Interface substitutions in a minibinder against a PRELI/MSF1 domain-containing protein

The binder covers a patch of beta strands and neighboring loops on a PRELI/MSF1 domain-containing protein from Acari. The strands present valine, leucine and tyrosine side chains, with acidic residues scattered around them. All structures and effects described here come from computational prediction, not measurement, and real binding may differ.

Target sequence: MKIWTSEHVFSHPWEKVVTATWRKYPNPLNPAVVGIDVVDRNVANGTLKSQRLISTEWGMPHWACSILGGDKVSYAVEHSEVDARRKCMTLVSKNISFSNEVSIEEKLTYLPHPNKPDATLLKQEAIITVHGIPLSSYFESFISSTISSNAQKGRQALEFVINRMGGNSLEEELHHQVI

Starting binder sequence: SKKKAIKNLKEQLKLFIKIVSNPEIKFYPKGEKSFIRLYARFLKRSILKVLKDSEVKEKIKEYLKRLGKAKSSKERRKIMKESSEYFLKVLEKQ

Computed backbone of the complex, before any changes:
Amino acid sequence: MKIWTSEHVFSHPWEKVVTATWRKYPNPLNPAVVGIDVVDRNVANGTLKSQRLISTEWGMPHWACSILGGDKVSYAVEHSEVDARRKCMTLVSKNISFSNEVSIEEKLTYLPHPNKPDATLLKQEAIITVHGIPLSSYFESFISSTISSNAQKGRQALEFVINRMGGNSLEEELHHQVI
Amino acid sequence: SKKKAIKNLKEQLKLFIKIVSNPEIKFYPKGEKSFIRLYARFLKRSILKVLKDSEVKEKIKEYLKRLGKAKSSKERRKIMKESSEYFLKVLEKQ
């Protein structure tokens, strides 16, 4: 089992950062995510709840792909909640591909920064467990390094989107996402 | 625990039903084959591991044979939906 944690500060208001998370794919700065499908979406009491199917392509060595059955595309499910009143967005994801050998649980939390005006705090944590296959510690380290690299790319992709956004309000974007 | 494992399987079966019932889901990138392999692995490795039943094993073989013979995405989604509903009912009796 390996635990990875990270924090990042965006020098942008919470509403702007949250809006950008809905616009970031496809993004040339994070090519590992090759598909996103919205499975379910609804709004209740000012909270937007979404369930997404995330498709990724791993840059695994050839021998690692053989151990996992040769599939280069993996799926994860993401559950997100956006609470506009509390200014809190959480994204919780779990892999569904290779779930007998690999457990990757991730949580992202976006909050207004407690001490910096017009800034957003991102907290990330992941729990990686590999079992029942050879070289489990190597796979855990590889996955952890990949998560760290993808997090950095994802933050850059988000900055790219934020800098191209106009003055769209969170309310306008929430309305657009619900339909 | 076995109770927790059954709960997780029920949740995953409900998710599969949502996915295969929604025509807007594209399974990027042309990922229907990858999704079908995920589904087959789930039946063989997750469902059978928890239920440990020869009748369940034979039912899994039957559904996977039908899935391999299907000629369209619509037919494959129907088979995955049908099998997911079947195993969900089996797990509800546990």

The 94-residue binder meets this surface with two helices and the loop between them. Its first helix lies against target Val39, Leu53 and Val77, its loop follows the strand around target Asp37, and its second helix crosses target Tyr75 toward the target loops bearing Asp71 and Glu101. Each trial makes substitutions in the best design so far and is compared with it.

Trial 1 changes Arg41 to Lys and Ser46 to Lys in the second helix and is predicted to weaken binding greatly. Originally, Arg41 forms a salt bridge with target Glu101, and Ser46 hydrogen-bonds to target Asn100. The variant cannot be placed reliably on the target, so contacts do not explain the size of the loss.

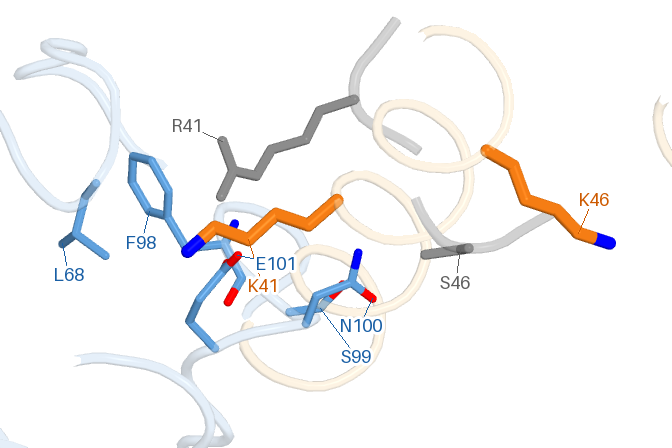
Arg41 to Lys and Ser46 to Lys are overlaid on the earlier pose, with old side chains gray, new ones orange, and target Leu68, Phe98, Ser99, Asn100 and Glu101 blue. Each close-up shows one of several predicted models, with close polar atoms joined by dashes; the text goes by what most predictions agree on, which may be fewer bonds.

Trial 2 combines Leu15 to Met, Gly31 to Leu, Arg41 to Lys and Arg45 to Gln, giving a poorer predicted binder. In the first helix, Met15 keeps the contact with target Val77 and adds target Gln51. Lys41 preserves its salt bridge to target Glu101, whereas neutral Gln45 trades that pairing for a hydrogen bond to target Asn100. Leu31 reaches target Val73 and Tyr75, but its loop neighbors release target Val34, Gly35 and Ser55, suggesting that added bulk displaces the loop.

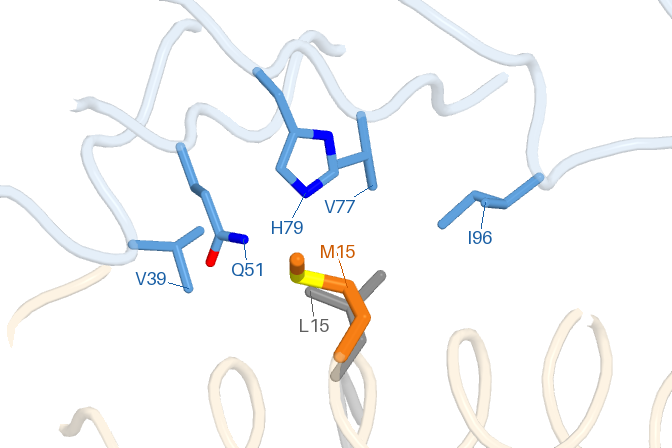
Leu15 to Met is shown with target Val39, Gln51 and Val77.

Trial 3, Lys18 to Tyr with Tyr28 to Asn, is computed to be highly unfavorable. From the first helix, Lys18 rests on target Val39, pairs with target Asp40 and hydrogen-bonds to target Gln51, while loop residue Tyr28 has a backbone hydrogen bond with target Ser55. No dependable arrangement emerges for the variant. Tyrosine cannot supply lysine's charge, which may contribute.

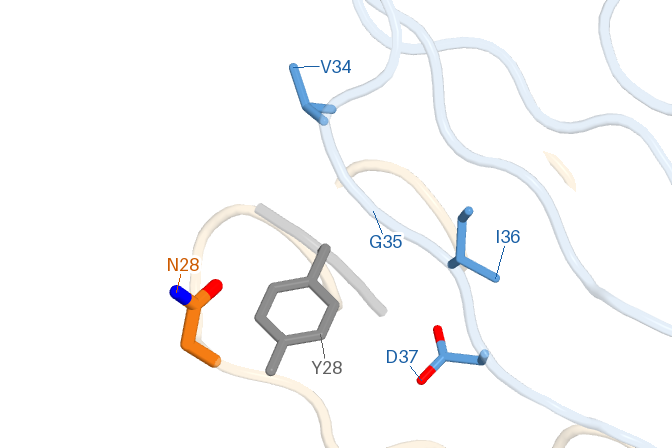
Tyr28 to Asn is overlaid on the earlier pose beside target Val34 through Asp37.

Trial 4 introduces Leu15 to His, Tyr28 to His, Phe35 to Ser and Arg37 to Lys, and is predicted to destabilize the complex severely. Leu15 and the second helix's Phe35 previously cover target Val77 and Tyr75, and Arg37 pairs with target Asp71. The new contacts are uncertain, but more polar residues at 15 and 35 plausibly suit that hydrophobic surface less well.

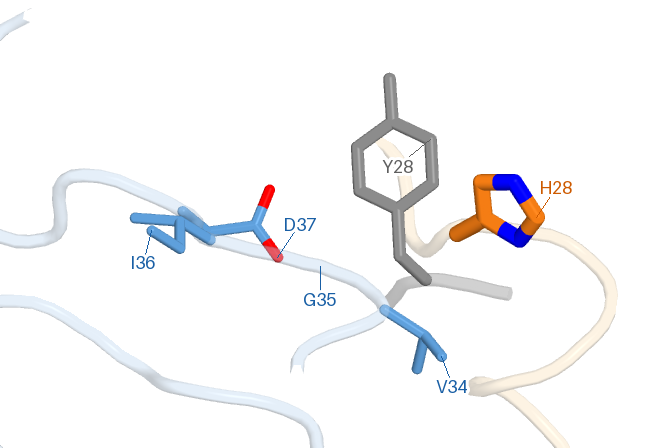
Tyr28 to His is superimposed on the earlier pose near target Val34 through Asp37.

Trial 5 changes Lys26 to His and Arg41 to Asn and leaves predicted binding about the same. Loop position 26 bonds to target Asp37 through the backbone, an interaction that histidine preserves. The shorter, neutral Asn41 loses the salt bridge to target Glu101, suggesting that this pair is dispensable. Neither substitution is kept.

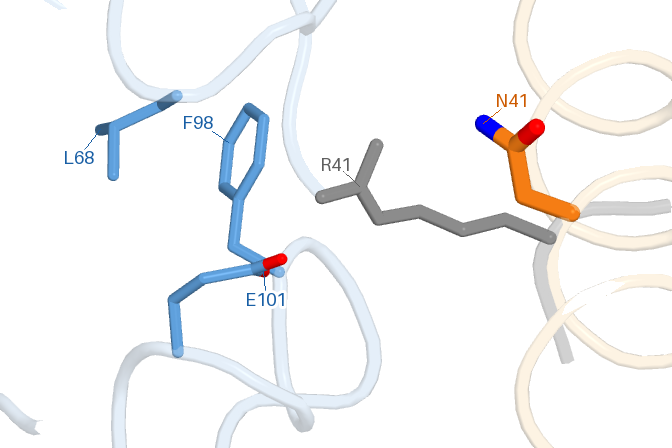
Arg41 to Asn is shown with target Leu68, Phe98 and Glu101.

Trial 6 makes Lys18 to Gln, Ile19 to Arg, Asn22 to Arg and Tyr28 to His, and is expected to reduce affinity sharply. The variant has no trustworthy modelled position. It removes the charge that pairs with target Asp40 and puts a charged group where Ile19 meets target Val39 and Leu53, either of which could be costly.

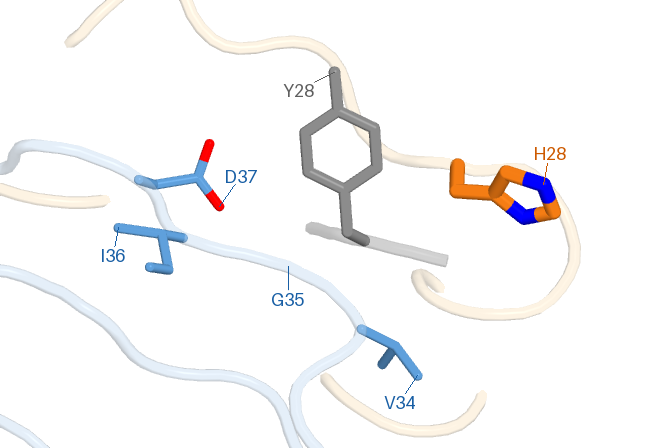
Tyr28 to His is laid onto the earlier pose alongside target Val34 through Asp37.

Trial 7 combines Leu15 to Asn, Ile19 to Val, Arg37 to Asn and Arg41 to His, and is predicted to weaken binding. Asn15 and Val19 retain their positions' packing partners, but the salt bridges to target Asp71 and Glu101 disappear with the two arginines. Lys18 also loses target Val39 and Asp40. Together these losses may outweigh the new packing of Tyr28 against target Ile36 and Asp37.

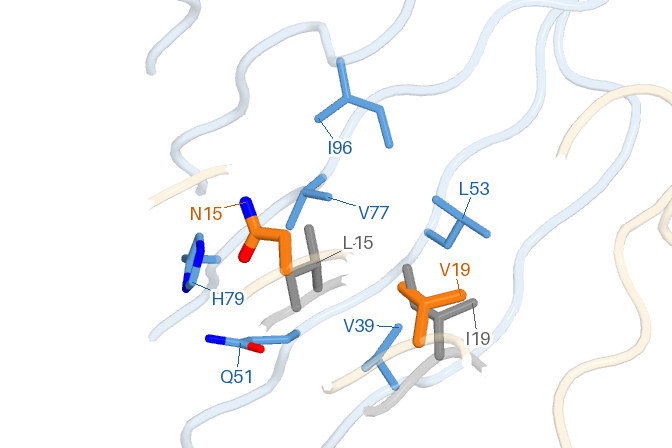
Leu15 to Asn and Ile19 to Val are shown with target Val39, Leu53 and Val77.

Trial 8, comprising Leu15 to Phe, Lys18 to Asp, Tyr28 to Asp and Leu38 to His, yields a much poorer predicted binder. Beforehand, Leu38 in the second helix sits against target Tyr75, Ile96 and Ser97; afterward, the interface is too uncertain to read. Repulsion is one possible cause, since the new aspartates would lie near target Asp40 and Asp37.

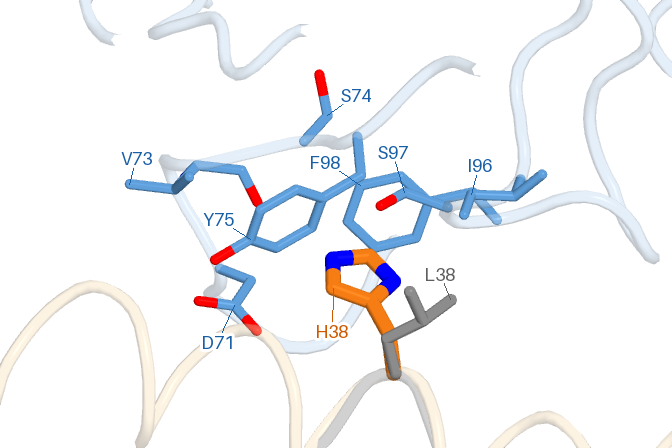
Leu38 to His is overlaid on the earlier pose among target Tyr75, Ile96, Ser97 and Phe98.

Trial 9 changes Ile25 to Val and Ser46 to Asn and is predicted to strengthen binding. In the loop, the smaller Val25 still lies against target Asp37 and Val39, and Asn46 keeps the hydrogen bond to target Asn100. Lys30 gains a salt bridge to target Glu57, while Tyr28 and Pro29 release target Gly35 and Val73, respectively. A resettled loop may account for the gain. This variant replaces the starting sequence as the best design so far.

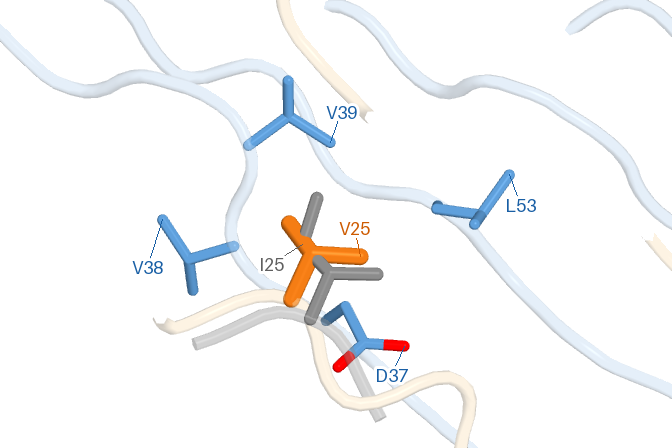
Ile25 to Val is shown with target Asp37, Val38, Val39 and Leu53.

Trial 10 introduces Leu15 to Asp, Lys18 to Glu, Pro29 to Ala and Arg45 to Lys, and is computed to be strongly unfavorable. No reliable binding geometry is found. A carboxylate is probably a poor replacement for leucine against target Val77, and Glu18 would face a like charge in target Asp40, the lysine's former partner.

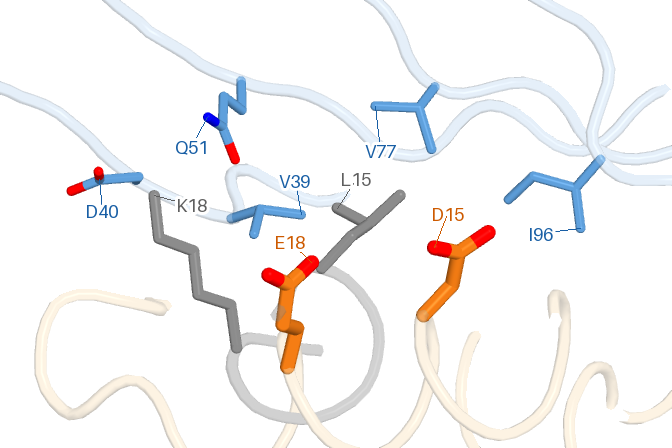
Leu15 to Asp and Lys18 to Glu are shown with target Val39, Asp40, Gln51 and Val77.

Trial 11 makes Tyr28 to Gln, Pro29 to Gly, Ser34 to Thr and Leu38 to Phe, and is expected to enhance affinity. Gln28 lies against target Ile36 and Asp37, its backbone hydrogen bond moving from target Ser55 to Asp37, while Gly29 only grazes proline's former partner, target Val34. In the second helix, Thr34 keeps target Val73 but gives up target Asp71 and Tyr75. Phe38 sets a larger, aromatic surface against target Tyr75, Ile96 and Ser97. Fuller packing and a more pliable loop could both help, though their effects are not separated. All four substitutions are carried forward.

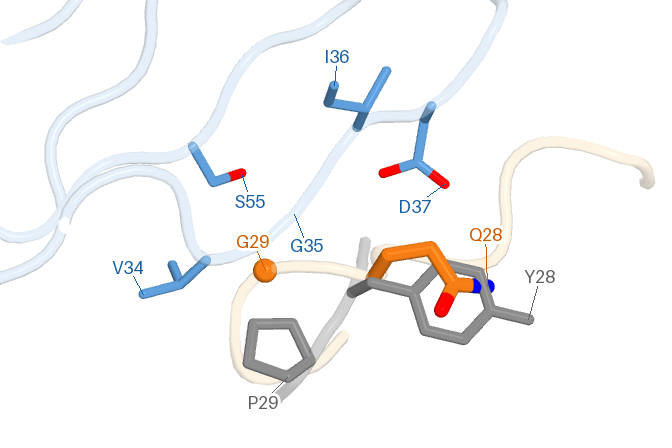
Tyr28 to Gln and Pro29 to Gly are shown with target Val34 through Asp37 and Ser55.

Trial 12 changes Gln28 to Tyr, Thr34 to Ser, Phe38 to Leu and Asn46 to Ser, and is predicted to destabilize the complex. Position 28 loses target Ile36 and its backbone bond to target Asp37, Leu38 meets the same partners with less bulk, and Ser46 bonds to target Asn100 where Asn46 had come to engage target Ser99. Because these are all reversions, Val25 and Gly29 alone appear insufficient for the accumulated gain.

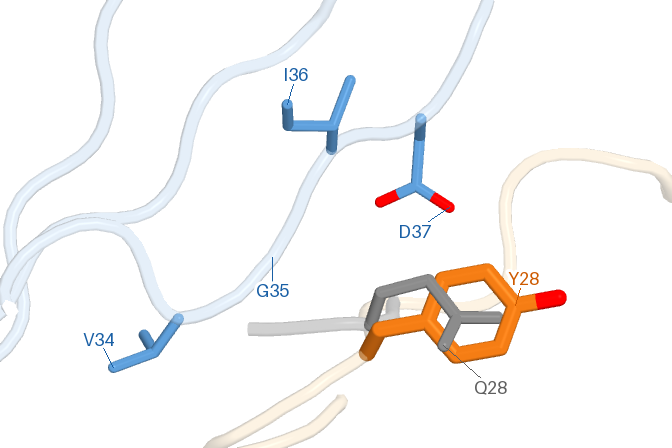
Gln28 to Tyr is shown beside target Val34 through Asp37.

Trial 13, Asn22 to Leu with Gly31 to Ile, is predicted to weaken binding greatly. Both lie in the loop. Leucine cannot reproduce the Asn22 hydrogen bond to the backbone of target Val39. Ile31 gains a backbone bond with target Tyr75, but Val25 leaves target Asp37 and Val39, and Gln28 leaves target Ile36, as though the loop were peeling from the strand.

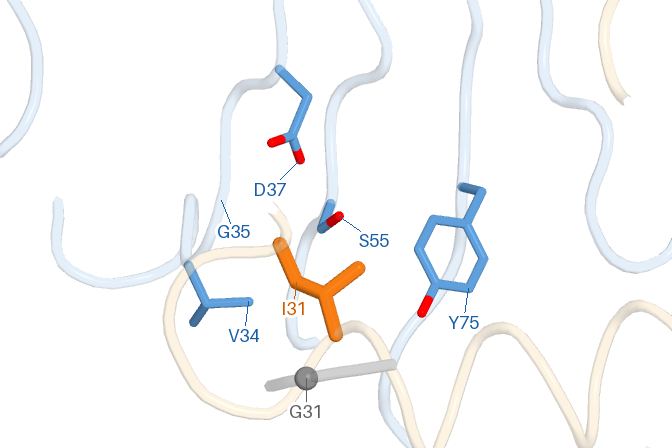
Gly31 to Ile is shown with target Val34, Gly35, Asp37, Ser55 and Tyr75.

Trial 14 changes binder Ala5 to Leu and Ile36 to Val and is computed to be roughly neutral. These positions, in the first and second helices, make no persistent target contact before or after. The substitutions are not retained.

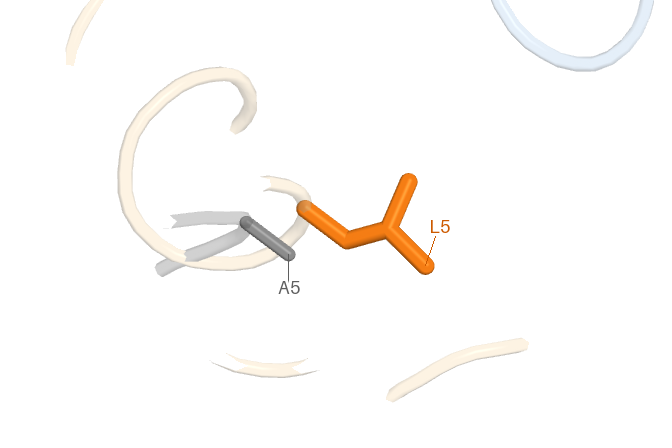
Ala5 to Leu is shown, with no target residue near enough to draw.

Trial 15 pairs Ala5 to Leu with Gln12 to Asn in the first helix, leaving expected affinity essentially unchanged. Leu5 now touches target Asn100, and position 12 remains at the margin. Binder Asn8 and Phe16 gain contacts with target Ser99 and Ile96, while Arg41 loses a hydrogen bond to the backbone of target Leu68. The changes may offset one another, and the best design so far stands.

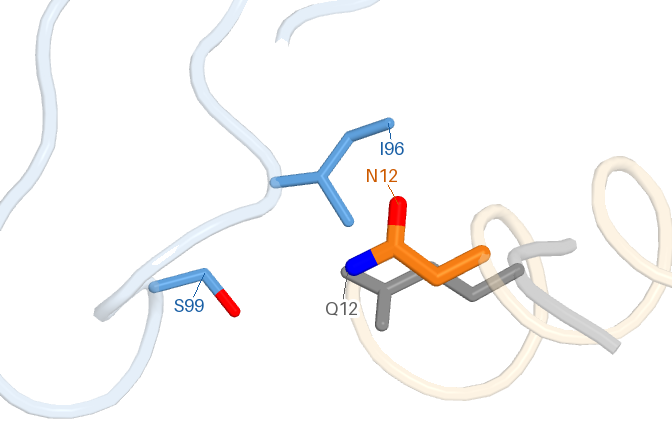
Gln12 to Asn is shown near target Ile96 and Ser99.

Trial 16 makes Arg37 to Asn and Phe38 to Ile, giving a poorer predicted binder. Asn37 loses the salt bridge to target Asp71. Ile38 keeps phenylalanine's partners, but Thr34 shifts from target Val73 to Asp71 and Tyr75, and Phe35 loses its packing with target Leu53 and its backbone bond with target Tyr75. Either lost charge or altered helix packing could be responsible.

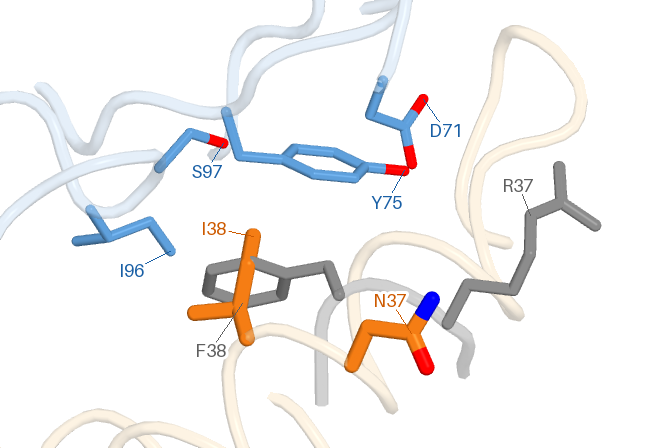
Phe38 to Ile and Arg37 to Asn are shown with target Asp71, Tyr75, Ile96 and Ser97.

Trial 17, Asn46 to Asp with Lys57 to Glu, has little effect on the predicted stability of the complex. Position 46 moves its hydrogen bond from target Ser99 to Asn100, and binder position 57, in the third helix, has no lasting target contact in either form. Neither substitution is adopted.

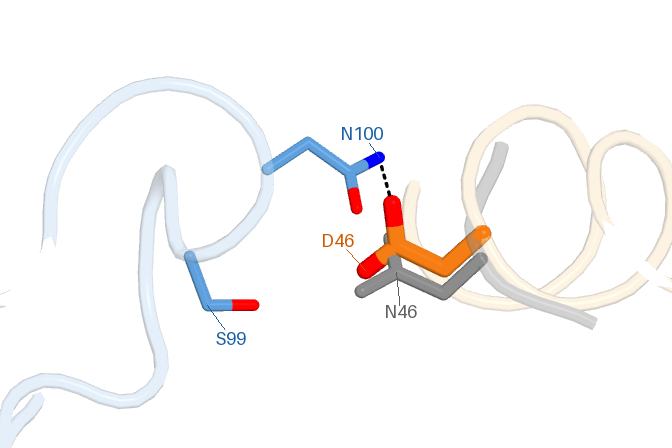
Asn46 to Asp is shown with target Ser99 and Asn100.

Trial 18 changes Phe38 to His and Asn46 to Lys and gives a comparable predicted binder. His38 keeps a ring against target Tyr75, loses target Ile96, and hydrogen-bonds to target Asp71, Ser97 and the Val73 backbone. Lys46 exchanges a hydrogen bond to target Ser99 for packing against target Ser99 and Asn100. The new polar bonds may compensate for what is lost, but the variant is not kept.

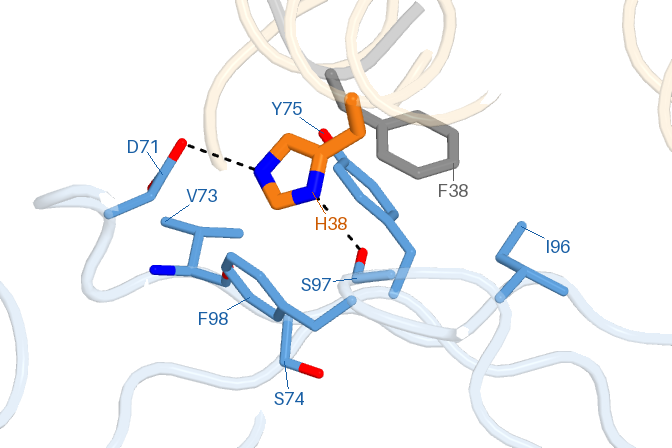
Phe38 to His is shown among target Asp71, Val73, Tyr75, Ser97 and Phe98.

The best design overall is that of trial 11, a far better predicted binder than the start, with a confidently modelled interface. It carries Ile25 to Val, Tyr28 to Gln, Pro29 to Gly, Ser34 to Thr, Leu38 to Phe and Ser46 to Asn.

Final binder sequence: SKKKAIKNLKEQLKLFIKIVSNPEVKFQGKGEKTFIRFYARFLKRNILKVLKDSEVKEKIKEYLKRLGKAKSSKERRKIMKESSEYFLKVLEKQ

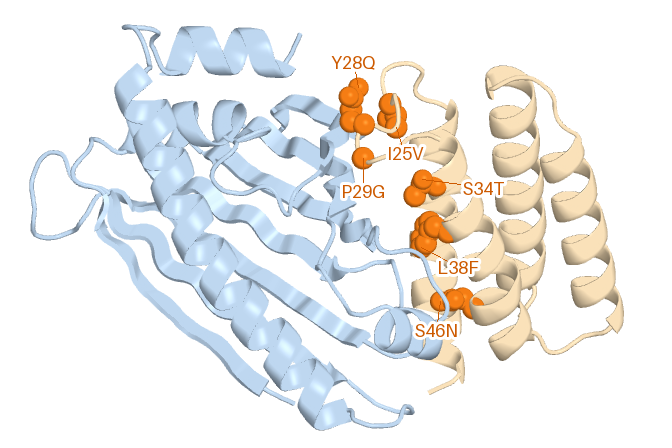
The final complex is shown with the target pale blue, the binder pale orange, and side chains that differ from the start as orange spheres.

Because substitutions come in groups, preferences at single positions are inferences. The predictions favor a hydrophobic center, with binder Leu15, Ile19 and Phe35 covering target Val77, Val39, Leu53 and Tyr75, and a ring at binder position 38, phenylalanine or possibly histidine. Around it they favor positive Lys18, Lys30, Arg37 and Arg45 opposite target Asp40, Glu57, Asp71 and Glu101. The preferred binder loop stays close to target Asp37 and Val39 through Asn22, Val25 and backbone bonds from positions 26 to 28, with Gln28, Gly29 and Gly31. Binder position 46 accepts several polar residues, and position 41 can forgo its salt bridge. The predictions disfavor acidic residues at binder positions 15 and 18, loss of positive charge at 18 or 37, and bulky side chains at 31.